The target is the ATP-cone domain of the transcriptional repressor NrdR from Dehalococcoides mccartyi.

Target sequence: LFVVKKDQRREEFNKEKLLSGLRRACEKRPLPAGAVDKVAGDIEAELYNMGKAEIPSTLLGDMVMERLKMLDNIAYVRFASVYREFTDITQ

Starting nanobody, numbered sequentially along the chain: QWQLVESGGGLVQAGGSLRLSCTASGFTVSEAIMGWYRQTAGNEREWVAFILVSGKTYYADSVKGRFTISRDNAKNTVYLQMNSLKPEDTAVYYCAAIGLGRSTTSWGQGTPVTVSS

Computed backbone of the complex, before any changes:
Amino acid sequence: LFVVKKDQRREEFNKEKLLSGLRRACEKRPLPAGAVDKVAGDIEAELYNMGKAEIPSTLLGDMVMERLKMLDNIAYVRFASVYREFTDITQ
Amino acid sequence: QWQLVESGGGLVQAGGSLRLSCTASGFTVSEAIMGWYRQTAGNEREWVAFILVSGKTYYADSVKGRFTISRDNAKNTVYLQMNSLKPEDTAVYYCAAIGLGRSTTSWGQGTPVTVSS
Repeated sequence: LFVVKKDQRREEFNKEKLLSGLRRACEKRPLPAGAVDKVAGDIEAELYNMGKAEIPSTLLGDMVMERLKMLDNIAYVRFASVYREFTDITQ
Repeated sequence: QWQLVESGGGLVQAGGSLRLSCTASGFTVSEAIMGWYRQTAGNEREWVAFILVSGKTYYADSVKGRFTISRDNAKNTVYLQMNSLKPEDTAVYYCAAIGLGRSTTSWGQGTPVTVSS
């Protein structure tokens, strides 16, 4: 399973890299224990359920944003101030 | 128990159009990642199009510009509008739902499409 960047570079999908990006996106948010890990695991499962060998980085980014919005409305709103810093969590 | 029922398949001449429908029960289509796949005999299913919960869409290169995925939340239905059909598009088309947090994909039973030259 590979992530295809906007410049057409391919990078193997790595759950730990995704998790690291999620932790940065949720820095200083008092989320329930295991919440970030669950989001990473759910996204991984969804990607493999899609059965794609390659995924666009923008698709992955959109899936992350949908999950963050669902996690906590207040966390999502407060996260918006740093959203631009994390718009490229797949790079 | 999620259920998906595809319809709209049939025989069409090359260059023609078809609209496939996928009606869901047991869940709301706007709360899942919905997709269309297709399968030819002896081959694995290949993805054709996805629509995310947000409404953003993605297409396989082979159909981009010719196929459009959409949904009608009031009817709990997802569509695949297929234009400029080619014989290579001949396949059984499957609707798929990928539930947020579910471990497996839900599939319909498929609707066959034949594009004659």

Every structure and outcome here is a computed prediction, and none has been checked by experiment.

## Mutant 1: Lys56→Tyr

Lys56→Tyr, in the binder's CDR2, gives a large loss in predicted affinity. The lysine lies against target Asp62 and forms a salt bridge with it. Tyrosine cannot supply that charge, which may be why the mutant has no reliable binding pose. The starting sequence remains the working design.

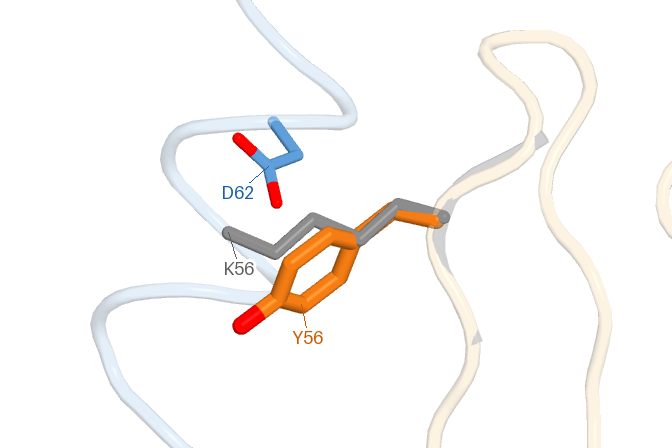
Lys56→Tyr laid onto the earlier pose beside target Asp62, with the old side chain gray, the new one orange and the target blue. Here and below, any dashes link polar atoms that lie close in one sampled model; the description keeps to bonds found in a majority of the models.

## Mutant 2: Lys56→Arg, Ile98→Lys, Gly101→Arg

Combining Lys56→Arg with Ile98→Lys and Gly101→Arg in CDR3 is predicted to be inconsequential. Arg56 keeps the bridge to target Asp62, Lys98 meets target Glu46 but sits near the like charge of Arg67, and Arg101 reaches target Met70. The binder shifts, gaining some contacts with target Met50 and losing others. These changes may cancel out, and none of the mutations is kept.

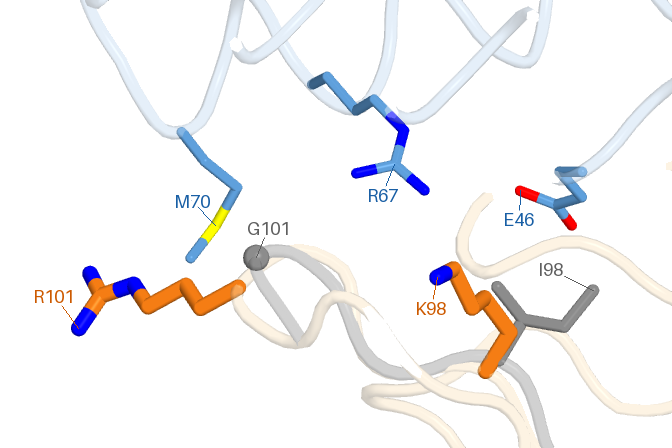
Ile98→Lys and Gly101→Arg near target Glu46, Arg67 and Met70, with the old binder laid onto the new pose.

## Mutant 3: Ile98→Tyr

Ile98→Tyr is expected to bind far more loosely than the working design. Isoleucine nestles against target Glu46, Asn49 and Met50, whereas the tyrosine mutant cannot be placed with confidence. A rigid aromatic ring may be too bulky for this spot.

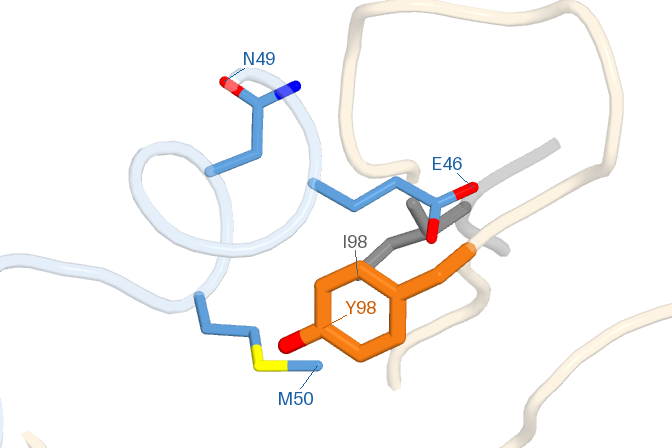
Ile98→Tyr beside target Glu46, Asn49 and Met50.

## Mutant 4: Ile98→Lys

Ile98→Lys alone is predicted to improve binding. Lysine gives up target Asn49 and Met50 but stays against Glu46, whose negative charge plausibly suits it despite nearby target Arg67. The pose shifts: binder Ile33 and Tyr37 lose contacts with target Met50, while framework Trp47 gains a backbone hydrogen bond to it and rests against both it and Leu59.

This becomes the working design. The two arginines in mutant 2, singly or together, apparently offset the benefit.

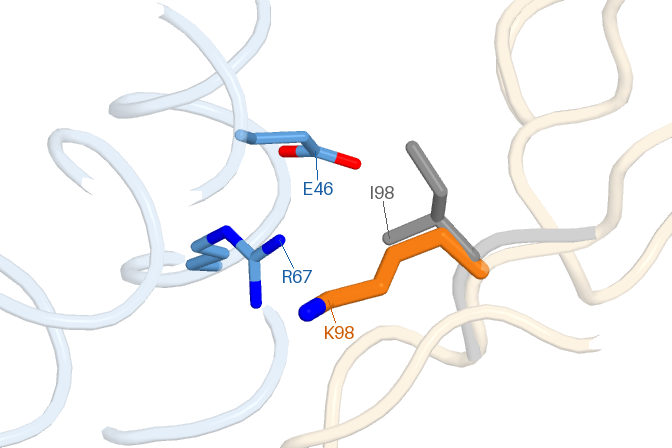
Ile98→Lys near target Glu46 and Arg67, with the old binder laid onto the new pose.

## Mutant 5: Ile33→Lys, Tyr58→Met, Gly101→Ile

The variant with Ile33→Lys, Tyr58→Met and Gly101→Ile shows a steep drop in predicted affinity and has no dependable pose. Ile33, in CDR1, and Gly101 only graze the target. Tyr58, in CDR2, lies on target Thr58 and Leu59 and hydrogen-bonds to Asp62 and the Thr58 backbone. Its removal is the likeliest cause, though the three mutations cannot be separated.

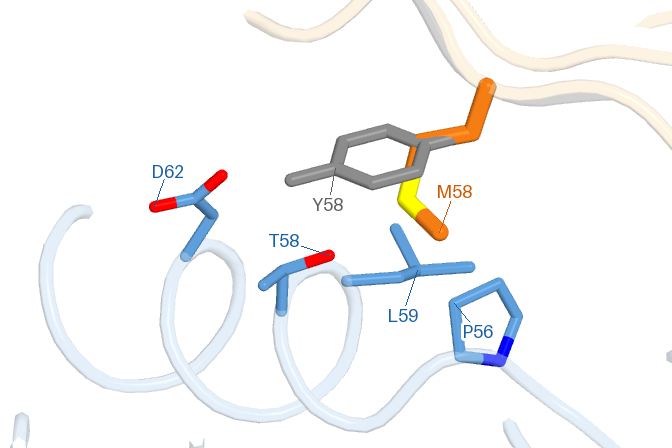
Tyr58→Met laid onto the earlier pose beside target Thr58, Leu59 and Asp62.

## Mutant 6: Tyr58→Phe, Arg102→Phe, Ser103→Asp

For Tyr58→Phe with Arg102→Phe and Ser103→Asp, the computed verdict is strongly detrimental. Phe58 preserves the ring packing but loses both of tyrosine's hydrogen bonds. In CDR3, Asp103 brings a negative charge close to target Asp42, while position 102 stays peripheral. The missing hydroxyl and the charge repulsion could each contribute.

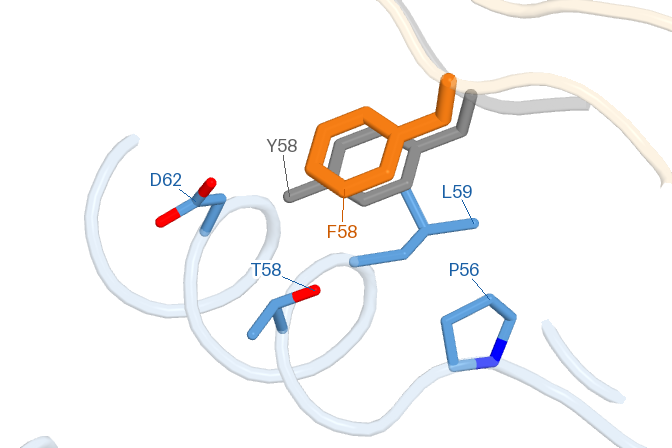
Tyr58→Phe beside target Thr58, Leu59 and Asp62.

## Mutant 7: Tyr58→Gln

Tyr58→Gln comes out as a far looser binder than the working design in the prediction, with no convincing pose. Here the loss belongs to position 58 alone. Glutamine can form hydrogen bonds, but it presumably cannot replace a ring that covers target Thr58 and Leu59 while holding a hydroxyl in place.

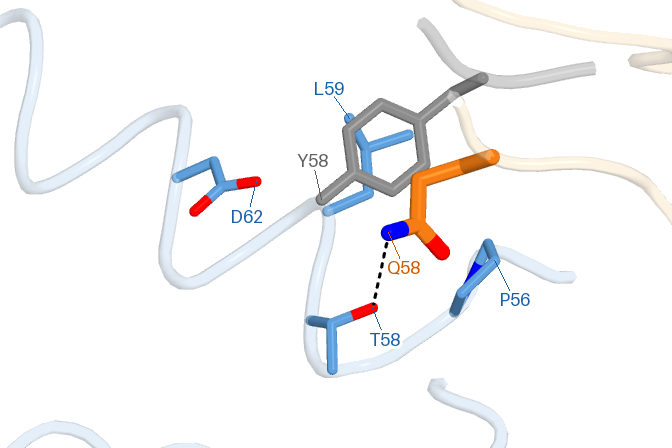
Tyr58→Gln beside target Thr58, Leu59 and Asp62.

## Mutant 8: Val53→Arg, Arg102→Tyr, Thr105→Ser

Together, Val53→Arg, Arg102→Tyr and Thr105→Ser are predicted to impair binding severely. Val53, in CDR2, touches target Glu66 and hydrogen-bonds to it through the backbone, while the two CDR3 residues hardly reach the target. Arginine near a glutamate looks attractive, but its bulk might disturb that close approach. Without a trustworthy pose, the cause stays open.

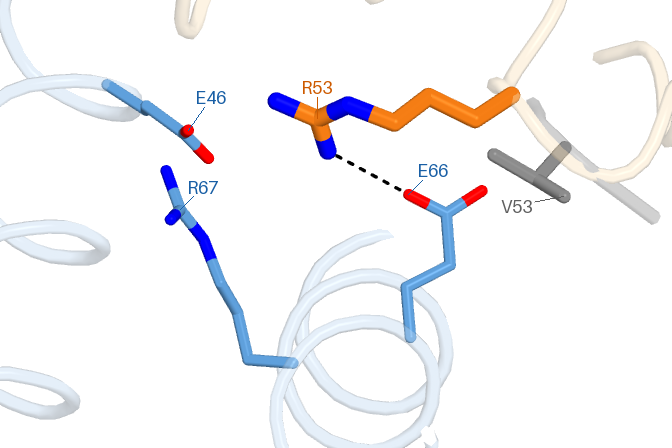
Val53→Arg near target Glu46, Glu66 and Arg67.

## Mutant 9: Ile33→Arg

Ile33→Arg brings a gain in predicted affinity. Where isoleucine only brushes target Glu66, arginine forms salt bridges to both Glu46 and Glu66 and lies against Met63. Its length and broad charged tip seem well suited to spanning the two acids. Binder Ser103 also gains a hydrogen bond to target Lys38, and Lys98 no longer crowds target Arg67. Arg33 joins Lys98 in the working design.

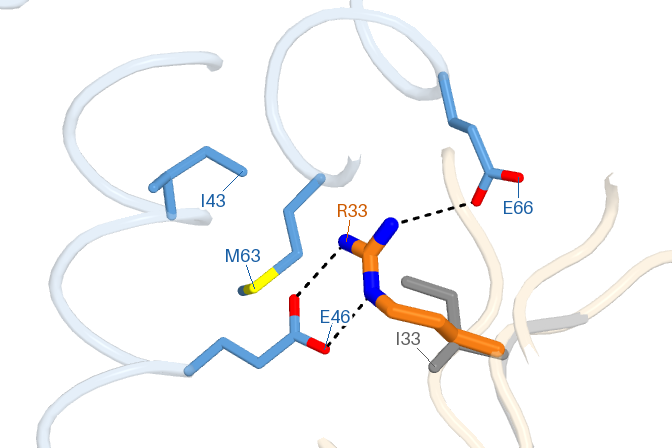
Ile33→Arg among target Ile43, Glu46, Met63 and Glu66.

## Mutant 10: Arg33→Ile, Lys98→Leu, Thr105→Ile

The combination of Arg33→Ile, Lys98→Leu and Thr105→Ile is modelled as highly detrimental, and no clear pose emerges. It removes both of Arg33's salt bridges and the lysine beside target Glu46. Thr105 only skims target Asn49, so the likelier problem is putting hydrocarbon in place of positive charge against an acidic surface.

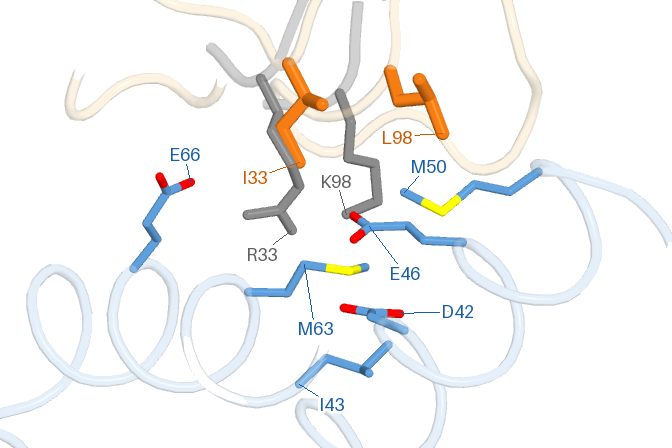
Arg33→Ile and Lys98→Leu near target Glu46, Met50, Met63 and Glu66.

## Mutant 11: Leu52→Ile, Gly101→Glu, Arg102→Ser

With Leu52→Ile, Gly101→Glu and Arg102→Ser, binding is expected to be much looser than in the working design. Ile52 still contacts target Asp62 and Glu66, Glu101 meets target Met70, and position 102 remains marginal. However, the hydrogen bonds from binder Ser54's backbone to target Glu66 and from Ser103 to target Lys38 disappear. Altered branching in CDR2 could be responsible, as could a more negative CDR3 approaching acidic helices.

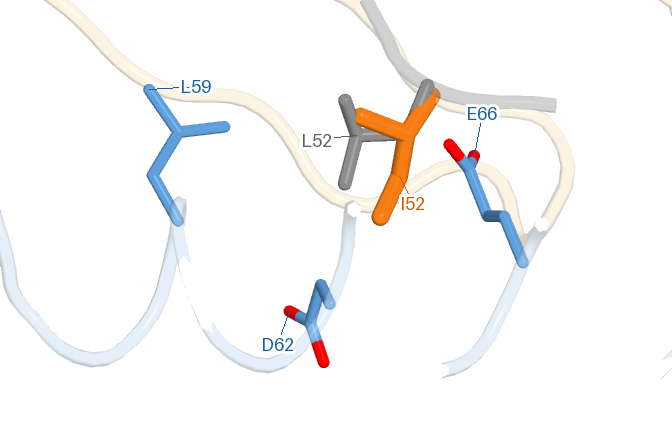
Leu52→Ile beside target Leu59, Asp62 and Glu66.

## Mutant 12: Glu31→Asp

Glu31→Asp makes essentially no difference to predicted binding. Neither acid at this CDR1 position keeps a steady contact with the target, so shortening the side chain has little to affect. The working design is unchanged.

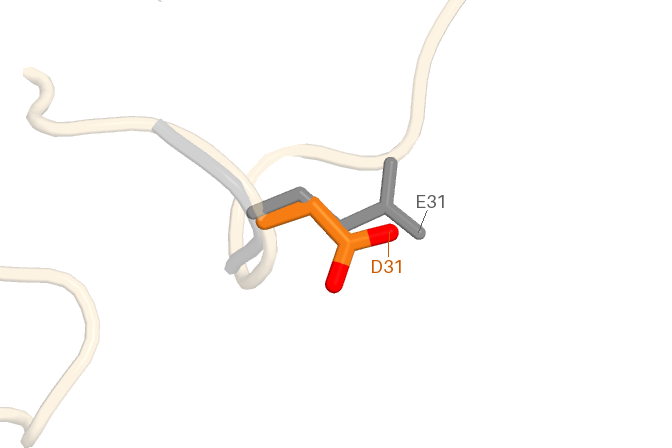
Glu31→Asp, with no target residue close enough to be drawn.

## Mutant 13: Leu100→Tyr

Leu100→Tyr, in CDR3, leaves predicted affinity about level. Tyrosine keeps leucine's contact with target Glu66 and adds Met70, but loses the backbone hydrogen bond to Arg67. In CDR2, Tyr58 gains a hydrogen bond to target Thr58, while Val53 and Ser54 each lose a contact with target Glu66. The trade looks even, and leucine stays.

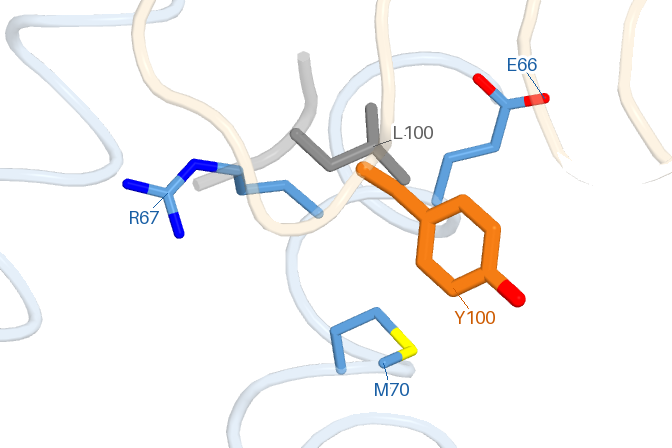
Leu100→Tyr beside target Glu66, Arg67 and Met70.

## Mutant 14: Thr28→Ala, Glu31→Asp, Gly101→Arg

For Thr28→Ala with Glu31→Asp and Gly101→Arg, the computed verdict is beneficial. The contacts do not explain it. Positions 28 and 31 make no lasting contact, Arg101 merely grazes target Met70, two CDR2 contacts with target Glu66 vanish, and Lys98 again approaches target Arg67. Glu31→Asp is neutral alone and neither of the others is isolated, so all three enter the working design without individual credit.

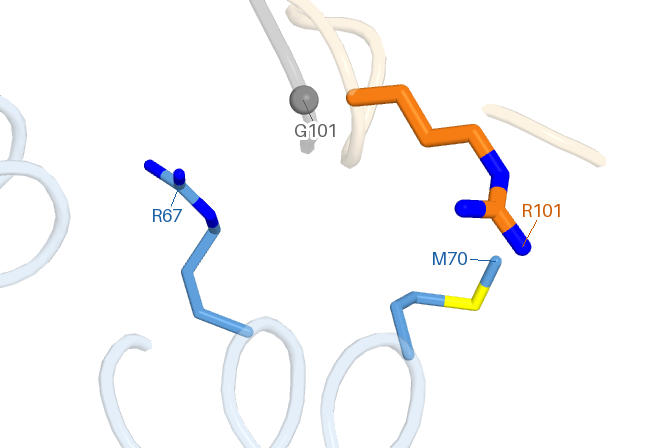
Gly101→Arg near target Arg67 and Met70.

## Mutant 15: Val53→Thr

Val53→Thr is predicted to be about indistinguishable from the working design. Threonine retains the backbone hydrogen bond to target Glu66 and adds one from its hydroxyl. That extra bond may only repay the cost of taking the hydroxyl out of water. Valine is retained.

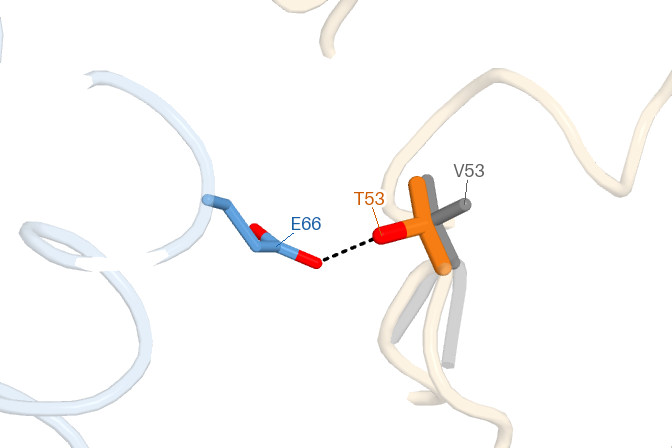
Val53→Thr beside target Glu66.

## Mutant 16: Arg33→His, Lys56→Arg, Arg101→Val

Arg33→His, Lys56→Arg and Arg101→Val together greatly impair predicted binding and leave the pose uncertain. Arg56 can bridge to target Asp62, as mutant 2 shows, and Arg101 has little contact to lose. Suspicion therefore falls on His33, which is shorter than arginine, mostly uncharged and unlikely to span target Glu46 and Glu66.

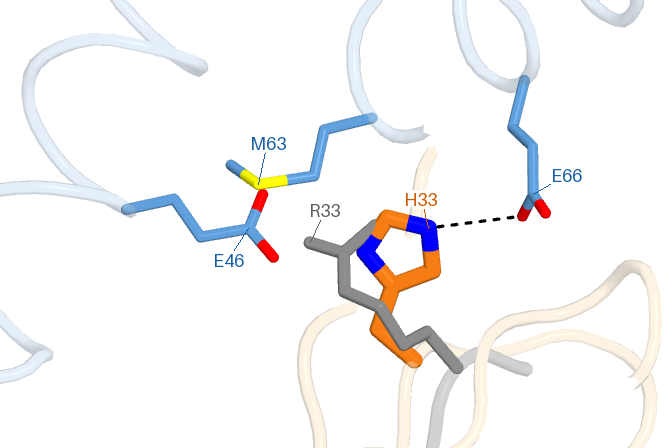
Arg33→His near target Glu46, Met63 and Glu66.

## Mutant 17: Tyr58→Asn

Tyr58→Asn gives a loss in predicted affinity. Asparagine still touches target Leu59 and hydrogen-bonds to Asp62, but it gives up the packing against Thr58 and Asp62 and the bond to the Thr58 backbone. Binder Ser103 also loses its bond to target Lys38. A small amide appears to do only part of tyrosine's job.

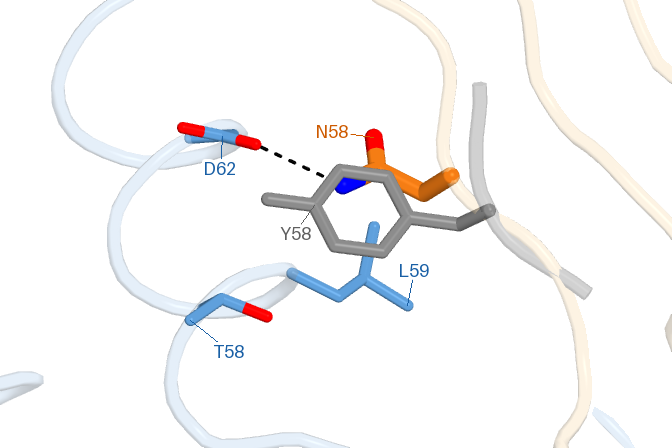
Tyr58→Asn beside target Thr58, Leu59 and Asp62.

## The resulting design

The best design overall is mutant 14, carrying Thr28→Ala, Glu31→Asp, Ile33→Arg, Ile98→Lys and Gly101→Arg. It is predicted to bind far better than the starting nanobody, and its interface is modelled with confidence.

Final sequence: QWQLVESGGGLVQAGGSLRLSCTASGFAVSDARMGWYRQTAGNEREWVAFILVSGKTYYADSVKGRFTISRDNAKNTVYLQMNSLKPEDTAVYYCAAKGLRRSTTSWGQGTPVTVSS

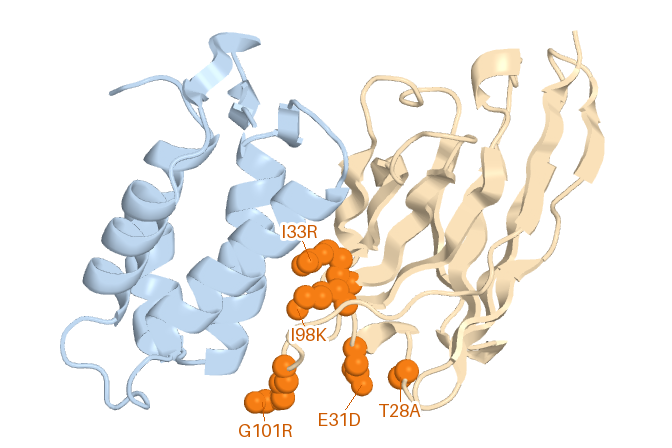
The final complex, with the target pale blue, the binder pale orange and the side chains that differ from the start as orange spheres.

## What this target wants

The predictions favor long, positively charged side chains facing the target's acidic helices. Binder Arg33 spans target Glu46 and Glu66, Lys98 lies against target Glu46, and Lys56 pairs with target Asp62. Placement seems to matter, since adding positive residues elsewhere does not reliably help.

They also favor tyrosine at binder position 58, where it offers both ring packing and hydrogen bonds; every mutant lacking it fares worse. Binder Trp47 and Phe50 cover target Met50 and Leu59, though neither is tested by mutation. Binder Leu52 and the backbone at position 53 hold CDR2 against target Glu66. There is room for valine or threonine at 53, leucine or tyrosine at 100, and either acid at 31.

The predictions argue against tyrosine at binder positions 56 and 98. Less directly, because the evidence comes from combined mutations, they also discourage a bulky residue at 53, acids at 101 or 103, and histidine in place of Arg33.